# Tuning a nanobody against a copper-binding helical bundle

The starting design is a nanobody (VHH) of 122 residues that sits against the helices of a four-helix bundle copper-binding protein from Sphingobacterium. All structures and outcomes here are computed, so treat them as plausible predictions that no experiment has checked.

Target sequence: MDKQEYQHCIAACWQCITACQHCTLASTKEHDIAIKAKCIALNIECAIICTSTAQLLAINSFYAKELIKICAEICSNCAEECFKHHEEYCQSCAKACERCAIACHAILA

Starting nanobody: QVQLQESGGGLVQAGGSLRLSCAAAGRTSSLRARGWFRQAPGKEREFVGTMSWKTGVEYYADSVKGRFIISRDNAKNTVYLQMNSLKPEDTAVYYCAAGTRPFLSAKERLYWGQGTQVTVSS

Predicted structure:
């Protein structure tokens, strides 16, 4: 297990958390919030899983790899949904979530 | 259902540059990532880099970071590998690969091109 990959994934998780929370808040301020409902739900879920994943990785938990499997899937789904929305905060969030999914997959490889 | 065709390989001096292309045809809508592997004589095929197709997010092996750049042309359904500051150690057959996840793992079922030779002379 490469410690460099763990640190990269931890960083990607925190960047994803930040982007997801920003995207959630910005989305609730839109005139037509109903269009953003799925994006908001996935962002909240993604921030939750990334928080736990980053912390388990930081302590080298025996269970980190199992959580990473779930984290990769949730981040990929969040990225796909956010990418559908033209706003800059959605596009930035989609990229942050994709980076996190990629980092998770790299550990599992 | 997916065909990948590489081009652009050749002989180049150390320190030089080369750009590889990989055109995709067939049912490519399910592909999440495209990228590059390489195989030097007597060695296992190794990961070079990948691009997530929709978001454009890139990921590179440590050995090529800062020297190699993946780019894309969506209209041509083509992924590129710009190789700069080439070293003799970069000599290998380069393979285009594609998969349905945002990261390319050699342990998974991927679509592969036929490969193109890159030779870096000292």
């Amino acid at each position: 297990m490469d410690k460099q990959e763990y640190q990269h994934c931890i960083a990607a998780c925190w960047q994803c958390i930040t982007a997801c929370q920003h995207c959630t808040l910005a989305s609730t301020k839109e005139h037509d919030i109903a269009i953003k409902a799925k994006c908001i739900a996935l962002n909240i879920e993604c921030a939750i899983i990334c928080t736990s994943t980053a912390q388990l990785l930081a302590i080298n938990s025996f269970y980190a790899k199992e959580l990473i499997k779930i984290c990769a899937e949730i981040c990929s789904n969040c990225a796909e949904e956010c990418f559908k929305h033209h706003e800059e905060y959605c596009q930035s969030c989609a990229k942050a979530c994709e980076r996190c999914a990629i980092a998770c997959h790299a550990i599992l490889a | 259902q997916v065909q990948l065709q590489e081009s652009g390989g050749g002989l180049v001096q150390a320190g030089g540059s080369l750009r590889l292309s990989c055109a995709a045809a067939g049912r490519t809508s399910s592909l999440r990532a495209r990228g590059w592997f390489r195989q030097a004589p007597g060695k296992e095929r190794e990961f070079v880099g990948t691009m997530s197709w929709k978001t454009g997010v890139e990921y590179y092996a440590d050995s090529v970071k800062g020297r190699f750049i993946i780019s894309r042309d969506n209209a041509k359904n083509t992924v590129y590998l710009q190789m700069n500051s080439l070293k003799p150690e970069d000599t290998a057959v380069y393979y285009c690969a594609a998969g349905t996840r945002p990261f390319l793992s050699a342990k998974e079922r991927l679509y592969w091109g036929q490969g193109t030779q890159v030779t870096v002379s000292s």

Residues are numbered sequentially along each chain, not by an antibody scheme.

In CDR1, the nanobody's R32 forms a salt bridge with target E98. In CDR2, S52 hydrogen-bonds to that glutamate, K54 pairs with target E80, and T55, V57 and Y59 lie across a surface that includes target F83, K95, R99, I102 and A106. From CDR3, P102 rests on target E98, F103 on target I102, H105 and A106, and K107 on target A109.

Each step mutates the parent sequence, meaning the best nanobody so far, and is compared with it.

## Step 1: S52→F + P102→F + S105→D

In the parent sequence, S52 hydrogen-bonds to target E98, P102 lies against the same residue, and S105 only grazes target A109. Predicted affinity decreases sharply, and the mutations are dropped.

The variant has no reliable placement on the target. Two aromatic rings may crowd target E98, which also loses a hydrogen-bond partner, but the three mutations cannot be judged separately.

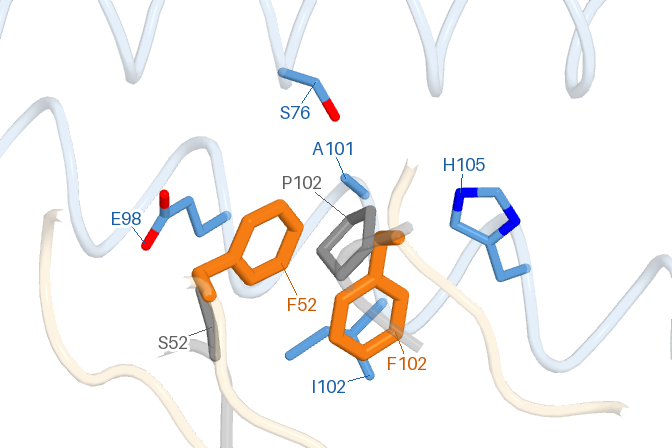
P102→F and S52→F near target E98, I102 and H105, with old side chains in gray, new ones in orange and target residues in blue. The close-ups each come from a single predicted structure, whose polar contacts are dashed; the text goes by what most predictions agree on, which may be fewer bonds.

## Step 2: R32→N

This mutation replaces the CDR1 arginine that forms a salt bridge with target E98. Predicted affinity is essentially unchanged, so the parent sequence stays.

N32 hydrogen-bonds to target E98, as T55 now does, and R101 reaches target S76 and N77. Meanwhile, K54 loses its salt bridge to target E80, and S52 and V57 no longer press on target E98. The gains and losses appear to cancel, suggesting that a neutral donor can serve this glutamate.

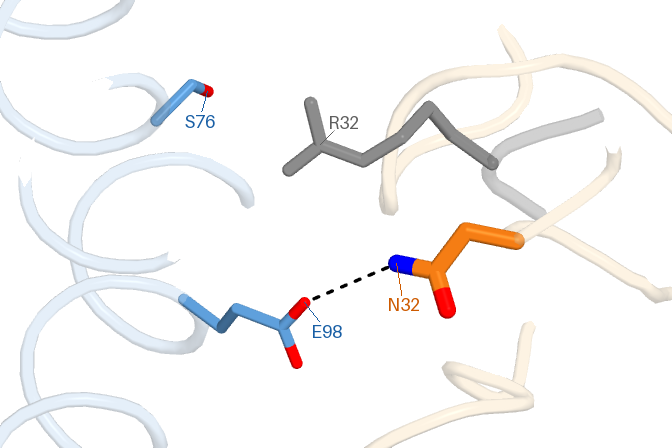
R32→N beside target S76 and E98.

## Step 3: R32→P + V57→T + S105→Y

R32 pairs with target E98, V57 nestles among target K95, E98, R99 and I102, and S105 brushes target A109. The result is a large decrease in predicted affinity, and none of the mutations is kept.

No dependable binding mode emerges. Proline cannot donate a hydrogen bond, and threonine puts a hydroxyl where valine offers a methyl group. Either could matter, as could the bulky tyrosine.

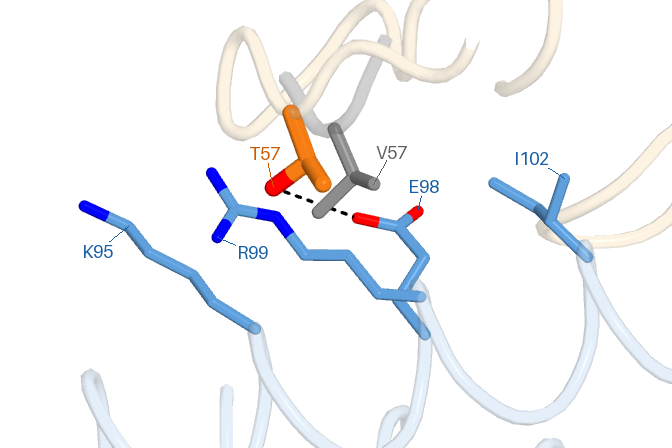
V57→T among target K95, E98, R99 and I102.

## Step 4: K54→N + P102→L + L104→V

K54 forms a salt bridge with target E80 and leans on target F83. In CDR3, P102 touches target E98, while L104 has no consistent contact. Predicted affinity increases, and this variant becomes the parent sequence.

The nanobody shifts on the helices. N54 stays on target F83, L102 covers target E98 and I102, and V104 meets target I102 and H105. R32 switches its salt bridge from target E98 to E80, and T55 gains target A94 and K95. S52 stops packing on target E98, and V57 leaves target I102.

Aliphatic side chains suit an exposed isoleucine, so better nonpolar coverage of target I102 is a plausible explanation. The credit, however, belongs to all three mutations together.

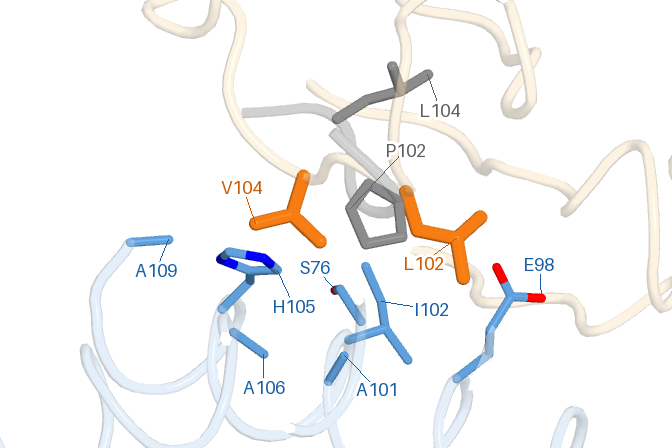
P102→L and L104→V near target E98, I102, H105 and A106.

## Step 5: R101→K

In the new parent sequence, R101 of CDR3 forms salt bridges with target E73 and E80, hydrogen-bonds to target N77 and lies against target S76. With lysine in its place, predicted affinity decreases, so arginine stays.

K101 holds no lasting contact despite having the same charge. Arginine's longer reach and broad guanidinium group probably let it span this acidic, polar patch in a way that lysine's single amine cannot.

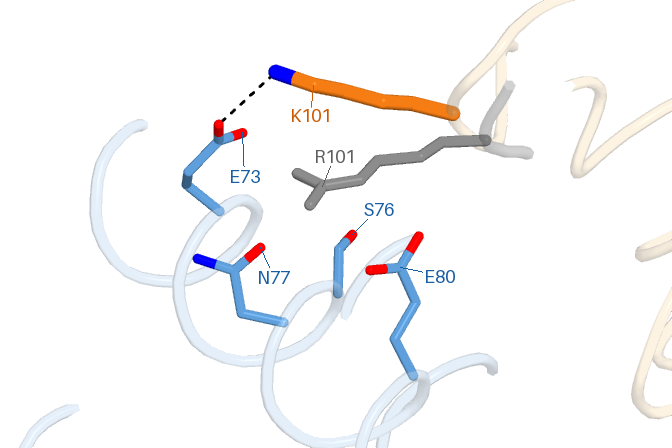
R101→K facing target E73, S76, N77 and E80.

## Step 6: L102→H

The nanobody's L102 lies across target E98 and I102. Histidine here decreases predicted affinity and is not retained.

H102 hydrogen-bonds to target E98, stays against target I102 and makes a backbone hydrogen bond with target H105. Next door, however, R101 loses target S76, N77 and E80. The new hydrogen bonds seem not to repay that disruption, a reminder to check a mutation's neighbors.

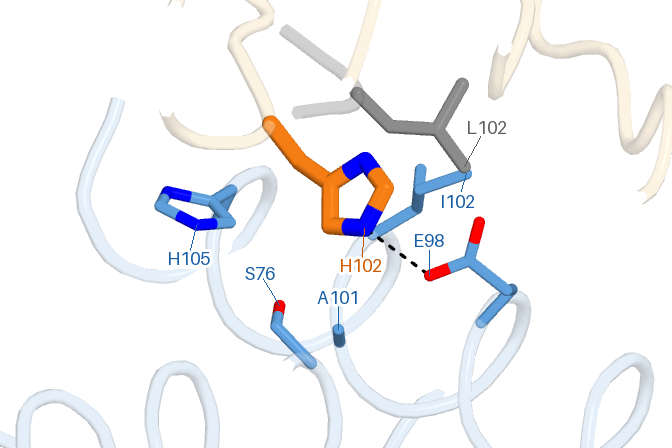
L102→H near target E98, I102 and H105.

## Step 7: V57→P + L102→S

V57 rests on target K95, E98 and R99, and L102 on target E98 and I102. Predicted affinity decreases steeply, leaving the parent sequence in place.

The model cannot settle on a complex. Serine would remove much of the nonpolar cover over target I102, and proline could distort the CDR2 backbone, though their separate effects are unknown.

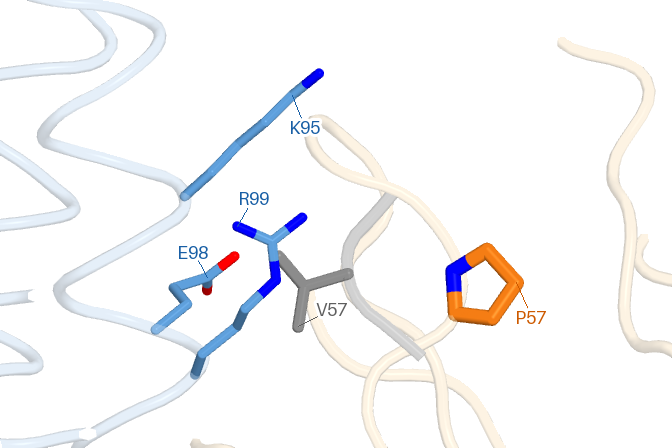
V57→P near target K95, E98 and R99, with the variant laid onto the parent sequence's pose.

## Step 8: S52→G + V57→L + R101→H

S52 donates a hydrogen bond to target E98, V57 touches target K95, E98 and R99, and R101 spans the patch from target E73 to E80. Together the mutations bring a large decrease in predicted affinity and are discarded.

The variant's position is too uncertain to read contacts from. Histidine is shorter than arginine and mostly neutral, so it probably cannot bridge the glutamates, consistent with step 5. The lost hydroxyl and the larger leucine may add to the cost.

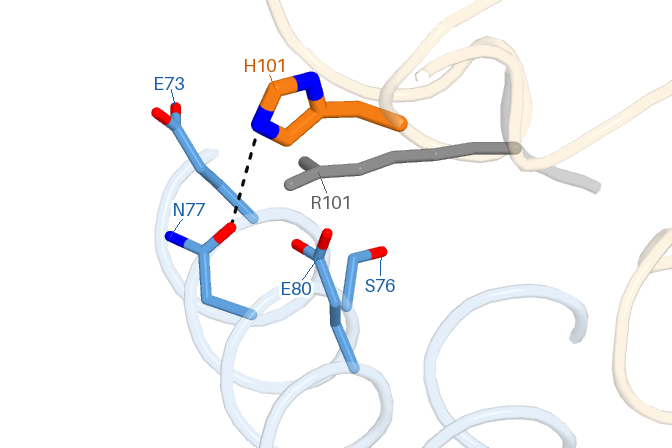
R101→H facing target E73, S76, N77 and E80.

## Step 9: V57→P + V104→T

Two valines change: V57, against target K95, E98 and R99, and V104, against target I102 and H105. Predicted affinity decreases heavily, and both valines stay.

No trustworthy pose is found. Proline at 57 is shared with step 7, which makes it a suspect, but it is never tested alone. Threonine also brings a polar group up to the nonpolar target I102.

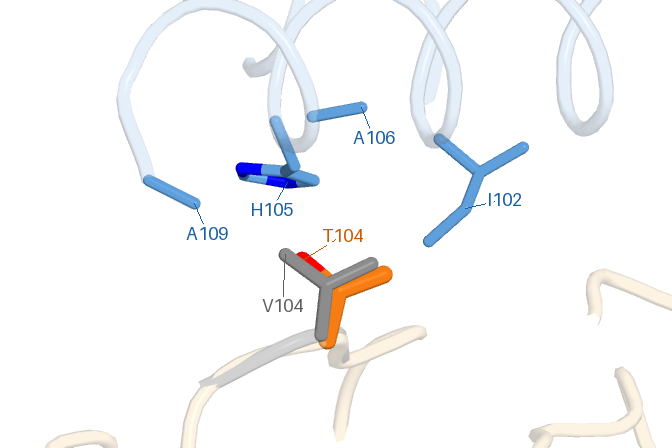
V104→T near target I102, H105 and A106, with the variant laid onto the parent sequence's pose.

## Step 10: S52→A + T55→S

Both CDR2 residues hydrogen-bond to target E98, and T55 also sits against target F83, A94, K95 and E98. The decrease in predicted affinity is large, so the pair is rejected.

A52 makes only glancing contact with target E98. S55 keeps its hydrogen bond and packing there but loses target F83, A94 and K95. R101 also lets go of target S76, N77 and E80. The hydroxyl of S52 and the methyl of T55 may both help seat the nanobody, although this step cannot separate them.

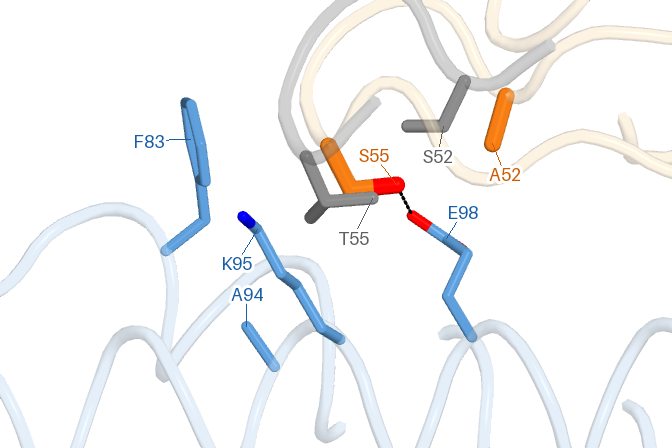
T55→S and S52→A near target F83, A94, K95 and E98.

## Step 11: T55→E

Here T55 changes alone, from its seat among target F83, A94, K95 and E98. Predicted affinity decreases greatly, and threonine remains.

The model offers no convincing arrangement of the two proteins. Glutamate is probably too long for this spot, and it replaces a hydrogen-bond donor with a negative charge beside target E98. Any attraction to target K95 appears insufficient to compensate.

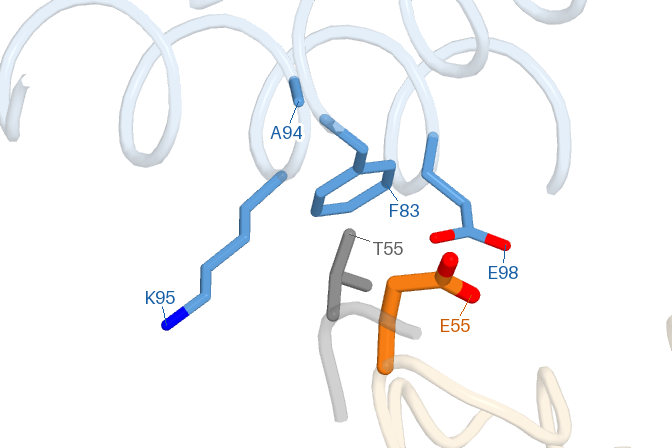
T55→E among target F83, A94, K95 and E98.

## Step 12: R32→N + E108→D

R32 now lies against target E80 and forms a salt bridge with it, while E108 in CDR3 has no regular target contact. Predicted affinity increases, and both mutations enter the parent sequence.

N32 hydrogen-bonds to target E98. T55 stops packing on that glutamate, and D108 stays clear of the target. R32→N makes no difference in step 2, so the gain may depend on the shifted pose, on D108, or on both. One possibility is that R101 already serves target E80, leaving position 32 more useful as a donor to target E98.

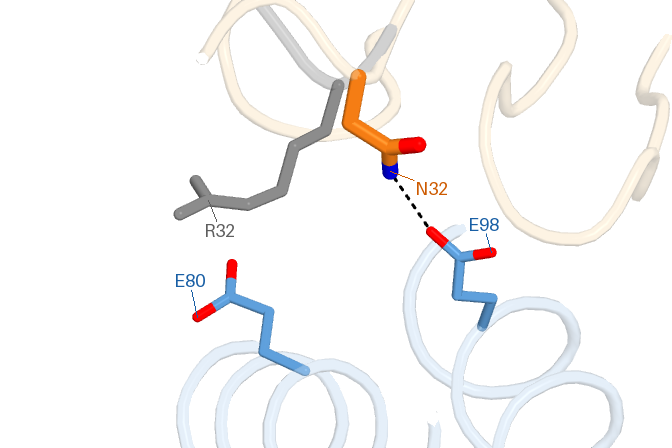
R32→N with target E80 and E98.

## Step 13: L102→F

This mutation replaces the leucine covering target E98 and I102 with an aromatic residue. A large decrease in predicted affinity follows, and leucine is kept.

F102 touches the same residues, while S52 gains packing on target E98 and V57 on target I102. However, N32 loses its hydrogen bond to target E98, and V104 comes off target I102. As with histidine, a rigid ring at this position seems to disturb contacts around it.

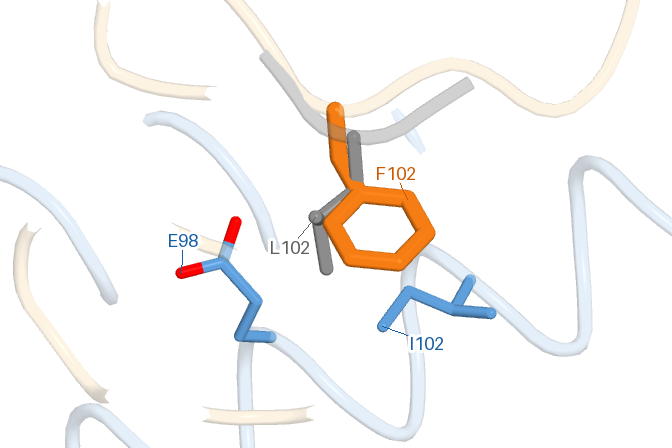
L102→F against target E98 and I102.

## Step 14: N54→V + V57→Y + Y59→Q

All three positions are in CDR2. N54 touches target F83, V57 meets target K95, E98 and R99, and Y59 covers target I102 and A106. Predicted affinity decreases markedly, and the parent sequence stands.

The variant finds no well-defined position. Tyrosine may be too large at 57, and glutamine at 59 gives up a flat ring over a nonpolar surface, but no single cause is isolated.

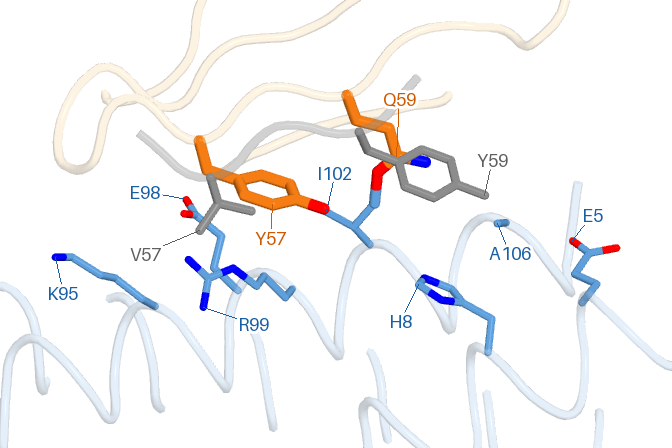
V57→Y and Y59→Q near target K95, E98, R99, I102 and A106.

## Step 15: R109→Y

The nanobody's R109, in CDR3, makes no sustained contact with the target. Tyrosine increases predicted affinity and is carried forward.

Y109 does not engage the target either. Elsewhere, F103 gains contact with target H105, and V104 moves from target H105 to A106. Direct contacts do not explain the gain, which may come from a change in how CDR3 is held.

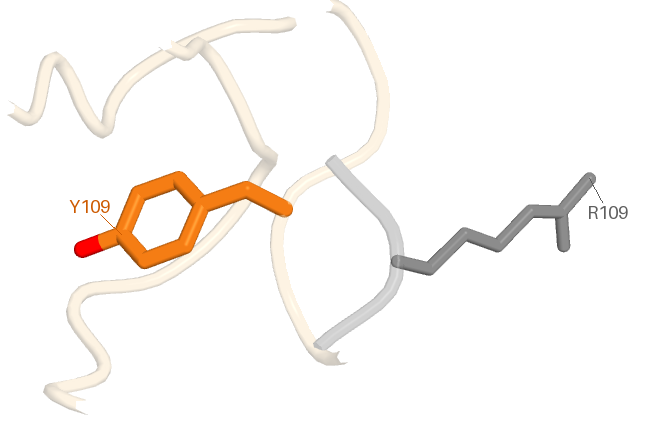
R109→Y with the old nanobody laid onto the new pose and no target residue close enough to draw.

## Step 16: T55→V + Y59→R + R101→Y

T55 hydrogen-bonds to target E98 and touches target A94 and K95. Y59 covers target I102 and A106, and R101 engages target E73, S76, N77 and E80. Predicted affinity decreases by a wide margin, so all three are left as they were.

No credible complex is produced. The variant removes a hydroxyl beside target E98, puts a charge over a nonpolar surface and takes one away from an acidic patch. Any of these could contribute.

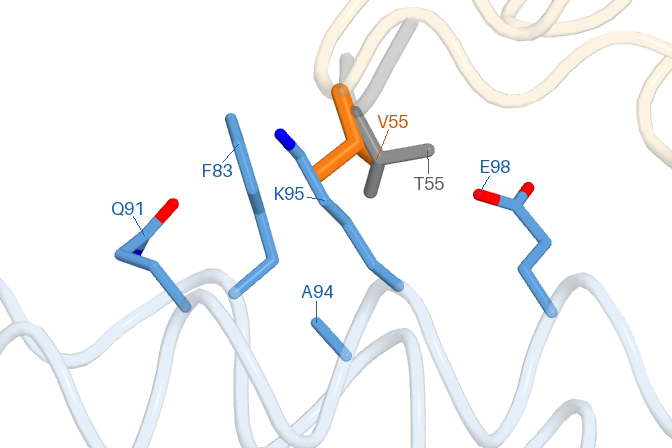
T55→V near target F83, A94, K95 and E98, with the variant laid onto the parent sequence's pose.

## Step 17: T55→D + F103→Y

T55 sits by target A94 and K95 and hydrogen-bonds to target E98, while F103 rests on target H105. Predicted affinity decreases strongly, and neither mutation is adopted.

The binding mode is unresolved. Like glutamate in step 11, aspartate probably repels target E98, though the added hydroxyl at 103 cannot be cleared of blame.

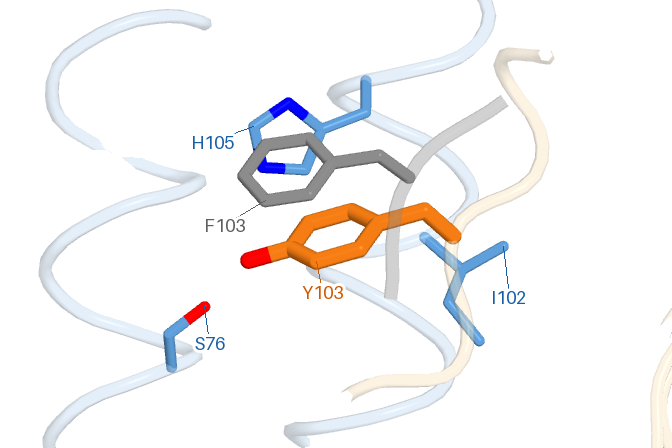
F103→Y near target S76, I102 and H105.

## The resulting nanobody

The best design is the parent sequence from step 15, carrying R32→N + K54→N + P102→L + L104→V + E108→D + R109→Y. Its predicted affinity is far higher than that of the starting design, and its interface is modelled with confidence.

Final nanobody: QVQLQESGGGLVQAGGSLRLSCAAAGRTSSLNARGWFRQAPGKEREFVGTMSWNTGVEYYADSVKGRFIISRDNAKNTVYLQMNSLKPEDTAVYYCAAGTRLFVSAKDYLYWGQGTQVTVSS

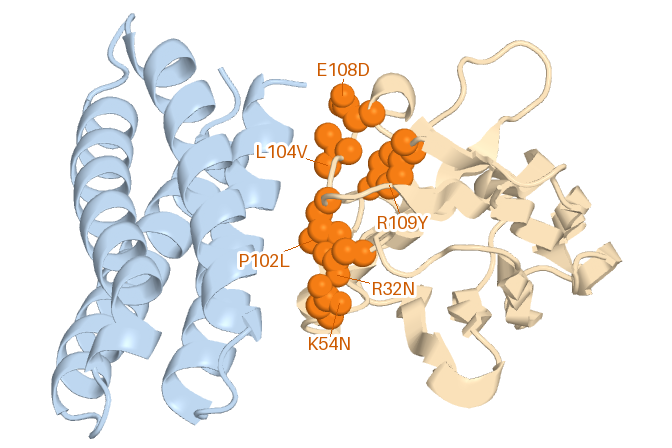
The final complex, with the target in pale blue, the nanobody in pale orange and side chains that differ from the start as orange spheres.

## What this target wants from a binder

The predictions favor small, neutral hydrogen-bond donors around target E98, supplied here by the nanobody's N32, S52 and T55. Threonine suits position 55, probably because it also packs against target A94 and K95. At the polar patch formed by target E73, S76, N77 and E80, they favor arginine at nanobody position 101, where even lysine falls short.

Over target I102 and A106, the favored surface is largely nonpolar. The nanobody's T50, Y59, L102 and V104 gather around the isoleucine, with Y59 and V104 also reaching the alanine, and leucine outperforms either ring tested alone at position 102. Around this core, F103 rests on target H105, N54 on target F83, and V57 on target K95, E98 and R99. Every variant that replaces V57 fares much worse, though always with other mutations present.

The predictions argue against acidic residues near target E98, rings at nanobody position 102, and changes that loosen R101 or strip hydroxyls from CDR2. They also favor exploring CDR3 positions outside the interface, where Y109 raises predicted affinity without any steady contact of its own.